A tryptophan, the second of an adjacent pair, sits on a hydrophobic, largely helical patch of bacterial chloramphenicol acetyltransferase, the target of this 92-residue minibinder. All structures and outcomes here were predicted by computer, and none was tested experimentally.

Target sequence: MIPGVTVGDGAIIGARSVVAKDVPPYTVVAGNPARPVKKRFDDNITKTLLEICWWDWPLEKIESNIEAIMGADIKALKQTHDEDDGGTTAHRSSC

Starting binder: SRFIFILDVRPPPEKRERIRAILEIFANYARRKFRDKGSEVAVESEDDRIRYRQTDNRRDDKEVLNFMVLLNALMEDALGGSGSVTAYIVEQ

This is the structural model for those sequences.
């Protein structure tokens, strides 16, 4: 822990965080100054990830695609999703 | 001094076993990805909490920080608003 500040449970620390005061529980802090975290995918990628619902895949499929999930390779993920699902992007746009 | 990067996931009971298994997959990936840093990675369960922990020699290691932020976001997606995901750093 860097001296002088306590980071509460639920705090999220981004890549460049300078935490100058106590952080309340369940609070996201990032940057100096705080900024949207670059590590979250852009809106189109996020929408696609939420549509394919990779967390519902068989575990071995998640493991086989772990790099694509971490790197947001949505083209590869959509192809893998469509091959295994009976319907294309399935019945609803949400999980 | 060494630092522990922690992600605590509290899924609803019906998702607990599956979220644990998913976290183990990410833990295995992290062990491969961060092998050269000498990072120790573990997934531990206690009651409703599943804890991902990863050690590193530096609090400001950008690669580990980026991984933890992405892991946090991915677990938030998997929970879909049920339960909670929290991340923090502890010095040993």
């Amino acid at each position: 822990m860097i001296p002088g500040v306590t980071v509460g449970d639920g705090a999220i620390i981004g890549a460049r965080s300078v935490v100058a005061k106590d952080v309340p529980p369940y609070t996201v802090v990032a940057g100096n100054p705080a900024r949207p975290v670059k590590k979250r995918f852009d809106d189109n990628i996020t929408k696609t990830l939420l549509e394919i619902c990779w967390w519902d895949w068989p575990l071995e499929k998640i493991e086989s695609n772990i790099e694509a999930i971490m790197g947001a390779d949505i083209k590869a993920l959509k192809q893998t999703h469509d091959e295994d699902d009976g319907g294309t992007t399935a019945h609803r746009s949400s999980c | 001094s060494r630092f522990i990067f922690i992600l605590d996931v509290r899924p609803p009971p019906e998702k607990r076993e599956r979220i644990r298994a998913i976290l183990e997959i990410f833990a295995n990936y992290a062990r491969r990805k961060f092998r050269d840093k000498g990072s120790e990675v573990a997934v531990e369960s206690e009651d409703d909490r599943i804890r991902y922990r990863q050690t590193d020699n530096r609090r400001d290691d950008k690669e580990v920080l980026n991984f933890m932020v992405l892991l946090n976001a991915l677990m938030e997606d998997a929970l879909g608003g049920s339960g909670s995901v929290t991340a923090y750093i502890v010095e040993q």

That tryptophan, Trp55, lay against both binder helices. Helix 1 also covered the target's Trp54 and its stretch from Leu59 to Met70, while helix 2 reached the loop bearing Arg40 and Phe41. The starting binder was the first lead, and every mutation below is on the binder.

## Mutant 1: N66K, Y88N

Asn66 on helix 2 had no stable contact, and Tyr88 on strand 4 grazed the target's Ile13. This mutant was predicted to match the current lead, which stayed. Lys66 brushed the target's Arg40 and Asn88 made no lasting contact. The binder shifted and its Asp77 lost a salt bridge to Arg40, at no evident net cost.

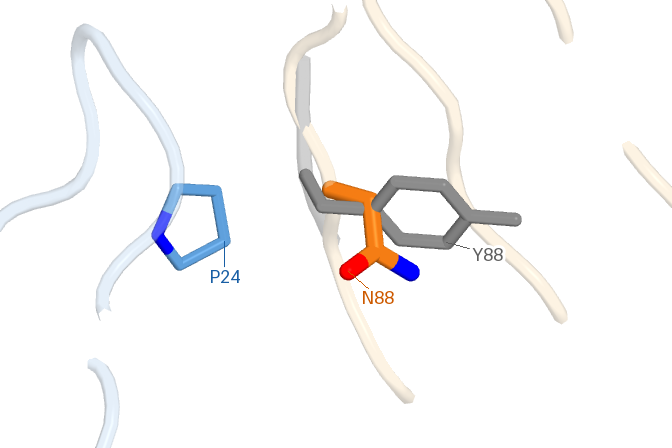
Y88N near target Pro24, with the old binder laid onto the new pose (old side chain gray, new orange, target residues blue). The close-ups each come from a single predicted structure, whose polar contacts are dashed; the text counts only contacts that most of the models share.

## Mutant 2: I25N, L65V

Ile25 on helix 1 packed against the target's Leu59, Ile62, Glu63 and Ile66, while Leu65 on helix 2 had no stable contact. The computed binding call was a loss, and both were dropped. Asn25 only hydrogen-bonded to Leu59's backbone, and Val65 skimmed the target's Val28 and Val37. Putting a polar amide on a mostly greasy surface was the likelier cause.

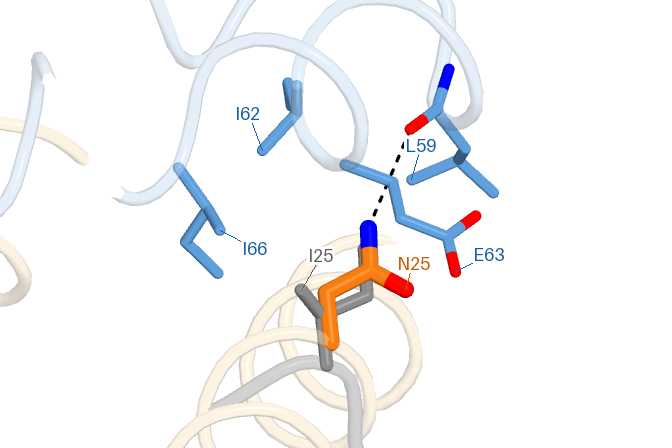
I25N beside target Leu59, Ile62, Glu63 and Ile66.

## Mutant 3: K62M, D77S, V90A, E91Y

Of these four, only Asp77 on helix 2 engaged the target, pairing with Arg40 and resting on Leu50 and Trp55. The mutations made predicted binding weaker and were discarded. Ser77 retained only Trp55, and the other three still made no stable contact. Serine may have been too small for this spot, though it was not tested alone.

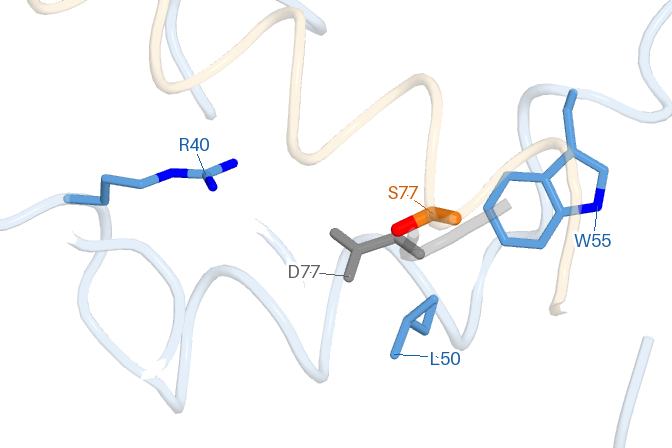
D77S with target Arg40, Leu50 and Trp55.

## Mutant 4: D77L

The same aspartate, with its salt bridge and its contacts to the target's Leu50 and Trp55, changed alone. Next to the current lead, the mutant was predicted to bind better, and it took over. Leu77 nestled among the target's Phe41, Leu49, Leu50 and Trp55, and the binder's Ala73 and Leu74 also gained Phe41. Filling this hydrophobic pocket, with no charge to bury, apparently outweighed the lost salt bridge.

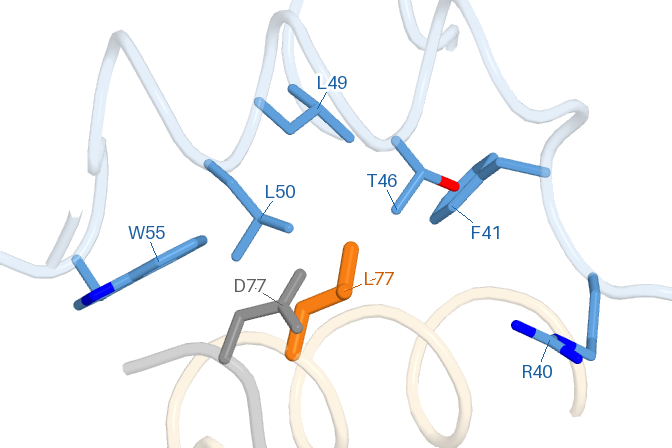
D77L among target Arg40, Phe41, Leu49, Leu50 and Trp55.

## Mutant 5: A21G, L70T

Ala21 on helix 1 touched the target's Leu59, and Leu70 on helix 2 lay on its Phe41 and Met70. The model had this mutant outperforming the current lead, so both mutations were carried forward. Gly21 hardly reached Leu59, while Thr70 kept Met70 and hydrogen-bonded to the target's Lys39. A hydroxyl may suit this polar edge, but neither mutation was isolated.

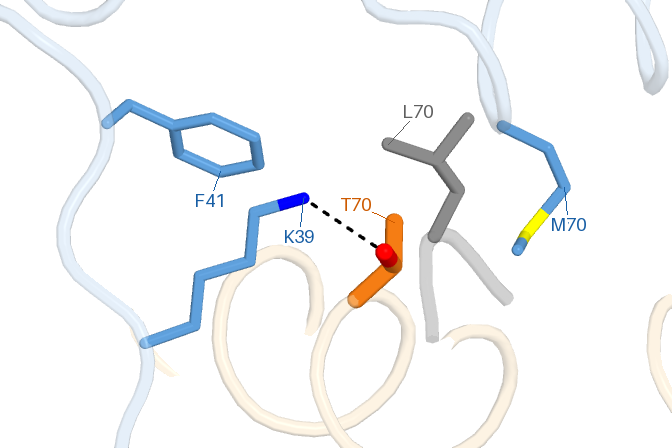
L70T near target Lys39, Phe41 and Met70.

## Mutant 6: N66D

The binder's Asn66 still had no regular partner on the target. The predicted call was essentially no change, and asparagine stayed. The pose moved, but Asp66 found no partner either, which probably left its charge little to do.

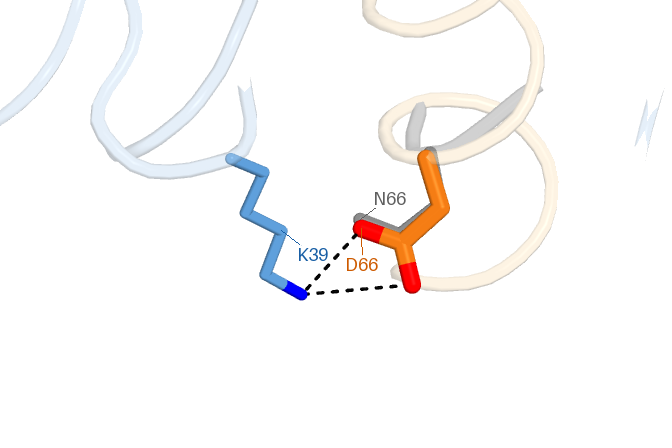
N66D near target Lys39, with the old binder laid onto the new pose.

## Mutant 7: I22V, F26W, E76Y, A78G

On helix 1, Ile22 contacted the target's Trp54, Trp55 and Ile62, and Phe26 its Trp54, Ile66, Ile69 and Met70. On helix 2, Glu76 paired with the target's Lys38 and Ala78 touched Trp55. The mutations made modelled binding far weaker and were rejected.

Val22 and Gly78 barely reached the target, Trp26 added Ile62, and Tyr76 moved onto the target's Asp9, Gly10 and Tyr26. The pose shifted, and the binder's Ile25 and Tyr29 lost some packing. A bulkier ring and smaller neighbors plausibly spoiled the fit of the core, although no single culprit could be identified.

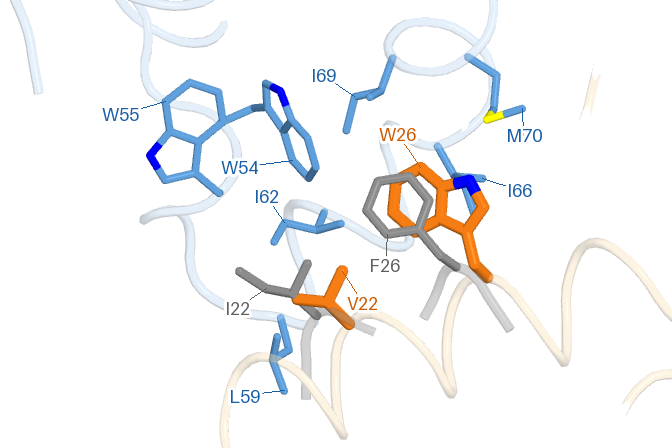
F26W and I22V against target Trp54, Trp55, Ile62, Ile66, Ile69 and Met70.

## Mutant 8: A73Q

Ala73 on helix 2 rested on the target's Phe41. The mutant was expected to bind about as well as the current lead and was not kept. Gln73 added the target's Tyr26 and Arg40 and a hydrogen bond to Phe41's backbone. The contacts did not explain why these brought no gain.

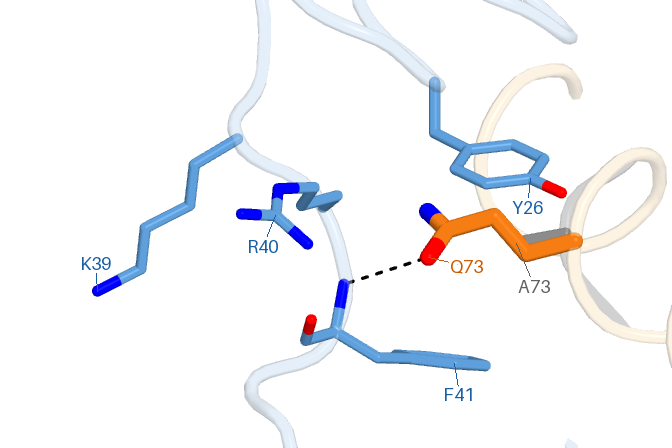
A73Q beside target Tyr26, Arg40 and Phe41.

## Mutant 9: R32K, L77S

Arg32 on helix 1 grazed the target's Ile66, and Leu77 filled the pocket beside Trp55. The current lead was predicted to remain the better binder, and it stood. Lys32 lost contact, the pose shifted, and Ser77 gave up the target's Phe41, Leu49 and Leu50. Emptying the pocket was the probable cause, consistent with the earlier serine mutant.

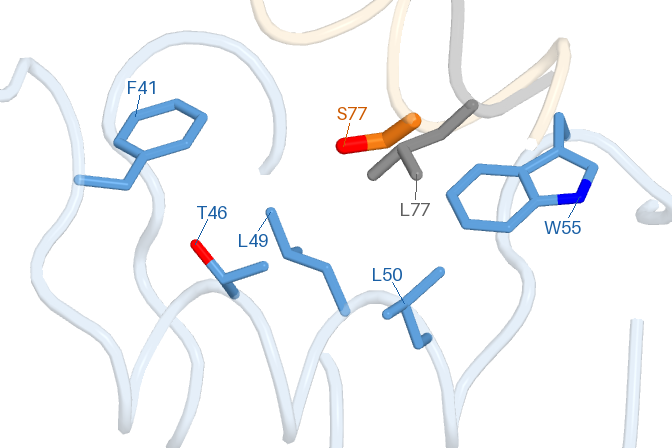
L77S among target Phe41, Leu49, Leu50 and Trp55.

## Mutant 10: R18S

Arg18 on helix 1 hydrogen-bonded to the backbone of the target's Trp55, Asp56 and Trp57. The computed call was roughly no change, so arginine remained. Ser18 lost those bonds and merely brushed the target's Leu59. They seem to have contributed little, perhaps because water can satisfy the same backbone groups.

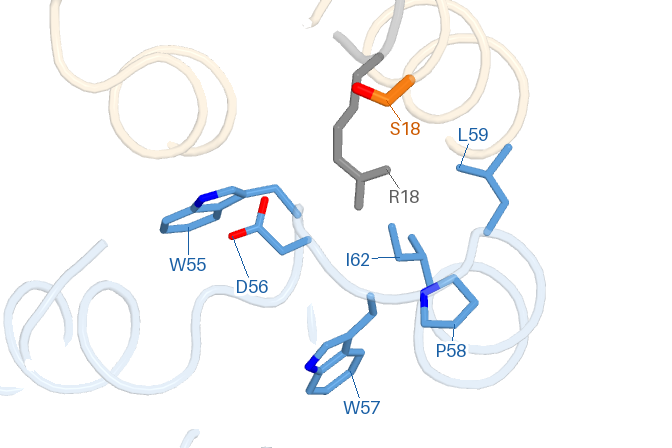
R18S near target Trp55, Asp56, Trp57 and Leu59.

## Mutant 11: I22T, F26L, E76I, A78N

The binder's Ile22 and Phe26 flanked the target's Trp54, while Glu76 paired with its Lys38 and Ala78 met Trp55. These mutations weakened predicted binding and were set aside. Thr22 kept only Trp54, and Leu26 only the target's Ile66 and Met70. Ile76 lay on the target's Asp9 and Gly10, and Asn78 stayed on Trp55. Thinner hydrophobic packing from helix 1 was a reasonable, unproven explanation.

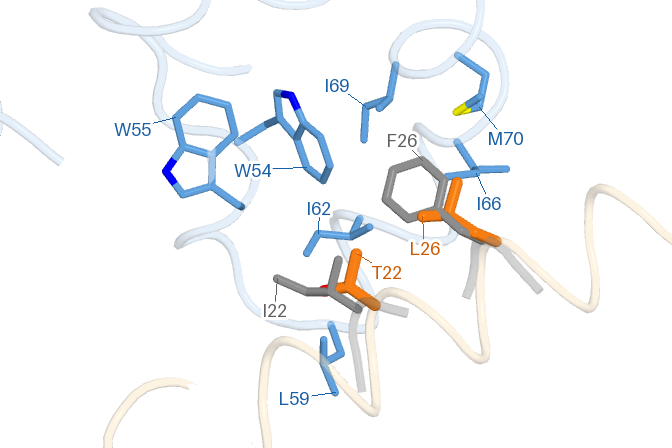
F26L and I22T against target Trp54, Trp55, Ile62, Ile66, Ile69 and Met70.

## Mutant 12: A87W, E91L

On strand 4, Ala87 had no stable contact in the current lead, and Glu91 skimmed the target's Ala15. The mutant was predicted to bind about equally well and was passed over. In a shifted pose, Trp87 reached the target's Val28 and Leu91 made no lasting contact. The strand was probably too peripheral for added bulk to help.

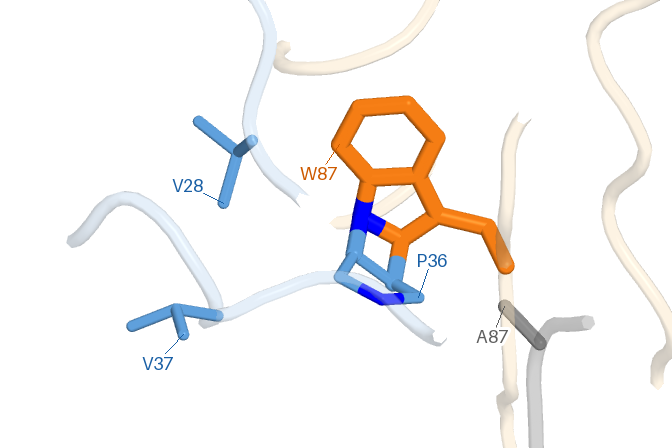
A87W near target Val28, Pro36 and Val37.

## Mutant 13: Y29E, I89V

Tyr29 on helix 1 covered the target's Ile66, Glu67 and Met70, and Ile89 on strand 4 brushed its Ile13. In the model, the current lead was roughly matched, and it stayed. Glu29 kept only Ile66, while Val89 packed on the target's Gly14 and formed a backbone hydrogen bond with Ala15. A loss and a gain may have cancelled, or neither mattered much.

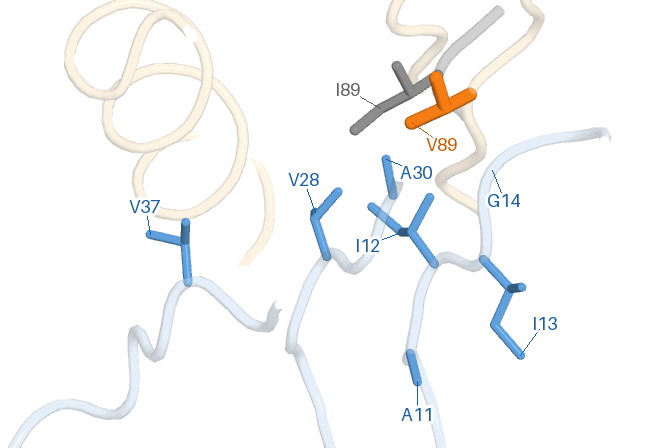
I89V near target Ile12, Ile13 and Gly14.

## Mutant 14: A73I

The binder's Ala73, against the target's Phe41, became a branched hydrophobic residue. The predicted call was again no real change, and alanine was retained. Ile73 touched both Phe41 and the target's Arg40. Together with the glutamine result, this suggested a position that accepts larger side chains without rewarding them.

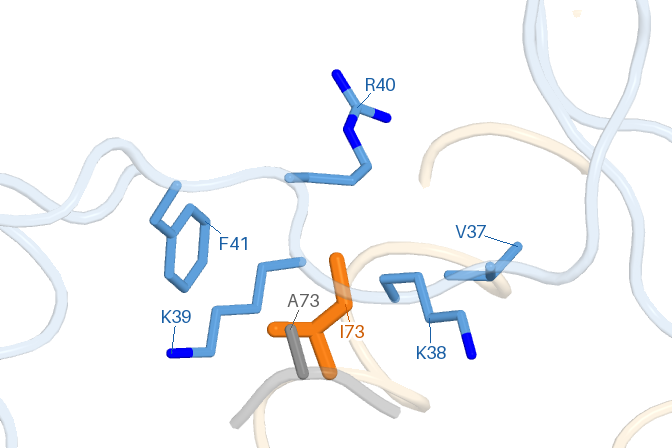
A73I beside target Arg40 and Phe41.

## Mutant 15: R10E, R18K, V69E, E76S

Arg10 on strand 1 had no stable contact, and Arg18 bonded to the target's backbone from Trp55 to Trp57. On helix 2, Val69 lay on the target's Lys39 and Glu76 paired with its Lys38. The mutations made computed binding stronger, and all four entered the lead.

Glu10 stayed clear of the target, Lys18 preserved the backbone bonds, and Ser76 traded the salt bridge for contact with the target's Arg16. In a shifted pose, Glu69 formed a salt bridge with the target's Arg40, which also gained a backbone hydrogen bond from the binder's Asn66. Engaging Arg40 from outside the hydrophobic pocket may have helped, but the credit could not be divided.

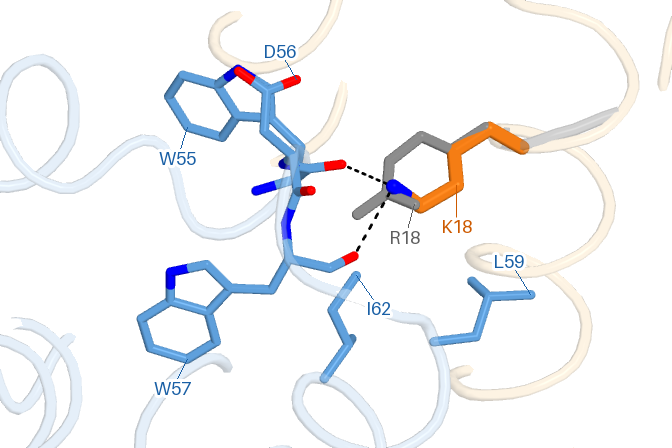
R18K near target Trp55, Asp56, Trp57 and Leu59, with the old binder laid onto the new pose.

## Mutant 16: G81S

Gly81, in a binder loop, had no stable contact. Next to the current lead, this mutant was predicted to bind about the same, so glycine stayed. Ser81 also failed to engage the target, presumably explaining the tie.

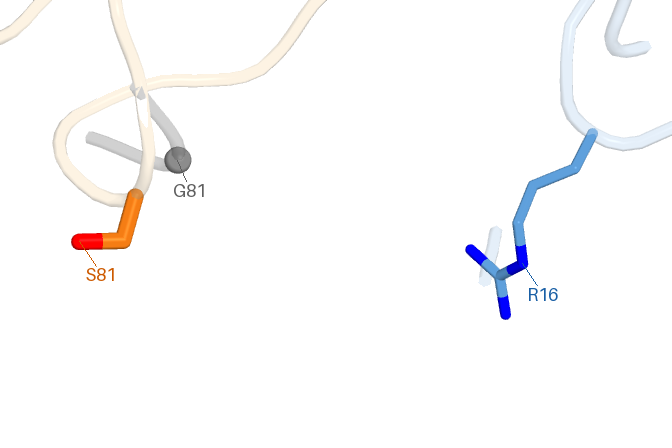
G81S near target Arg16.

## What the predictions favor

The best design was mutant 15, carrying R10E, R18K, A21G, V69E, L70T, E76S and D77L. It was predicted to bind far better than the start, with a confidently modelled interface.

Final binder: SRFIFILDVEPPPEKREKIRGILEIFANYARRKFRDKGSEVAVESEDDRIRYRQTDNRRDDKEVLNFMETLNALMSLALGGSGSVTAYIVEQ

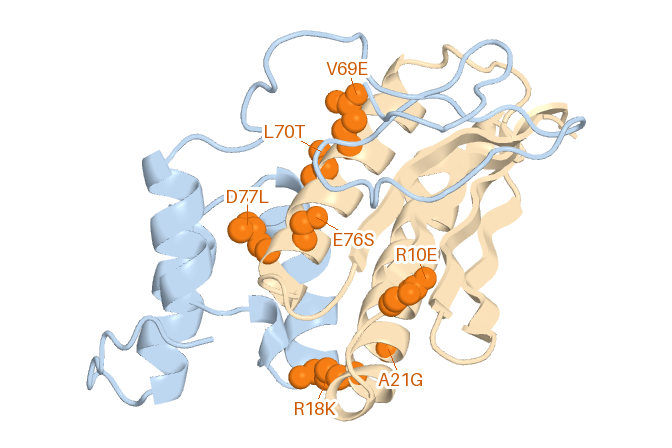
The final complex, with the target pale blue, the binder pale orange and side chains that differ from the start as orange spheres.

The predictions favor a hydrophobic core with a polar rim. The clearest preference is for leucine at binder position 77, in the pocket formed by the target's Phe41, Leu49, Leu50 and Trp55. The binder's Ile22, Ile25, Phe26 and Leu74 cover the adjoining surface from the target's Trp54 to Met70. At the rim, the binder's Asn66, Glu69 and Thr70 offer polar partners to the target's Arg40, though their individual worth is unknown.

The predictions argue against aspartate or serine at binder position 77 and, on evidence from combined mutations, against smaller or polar residues at 22 and 25 or resizing Phe26. Binder positions 18, 73 and 81 appear tolerant, and extra contacts from strand 4 brought no predicted gain.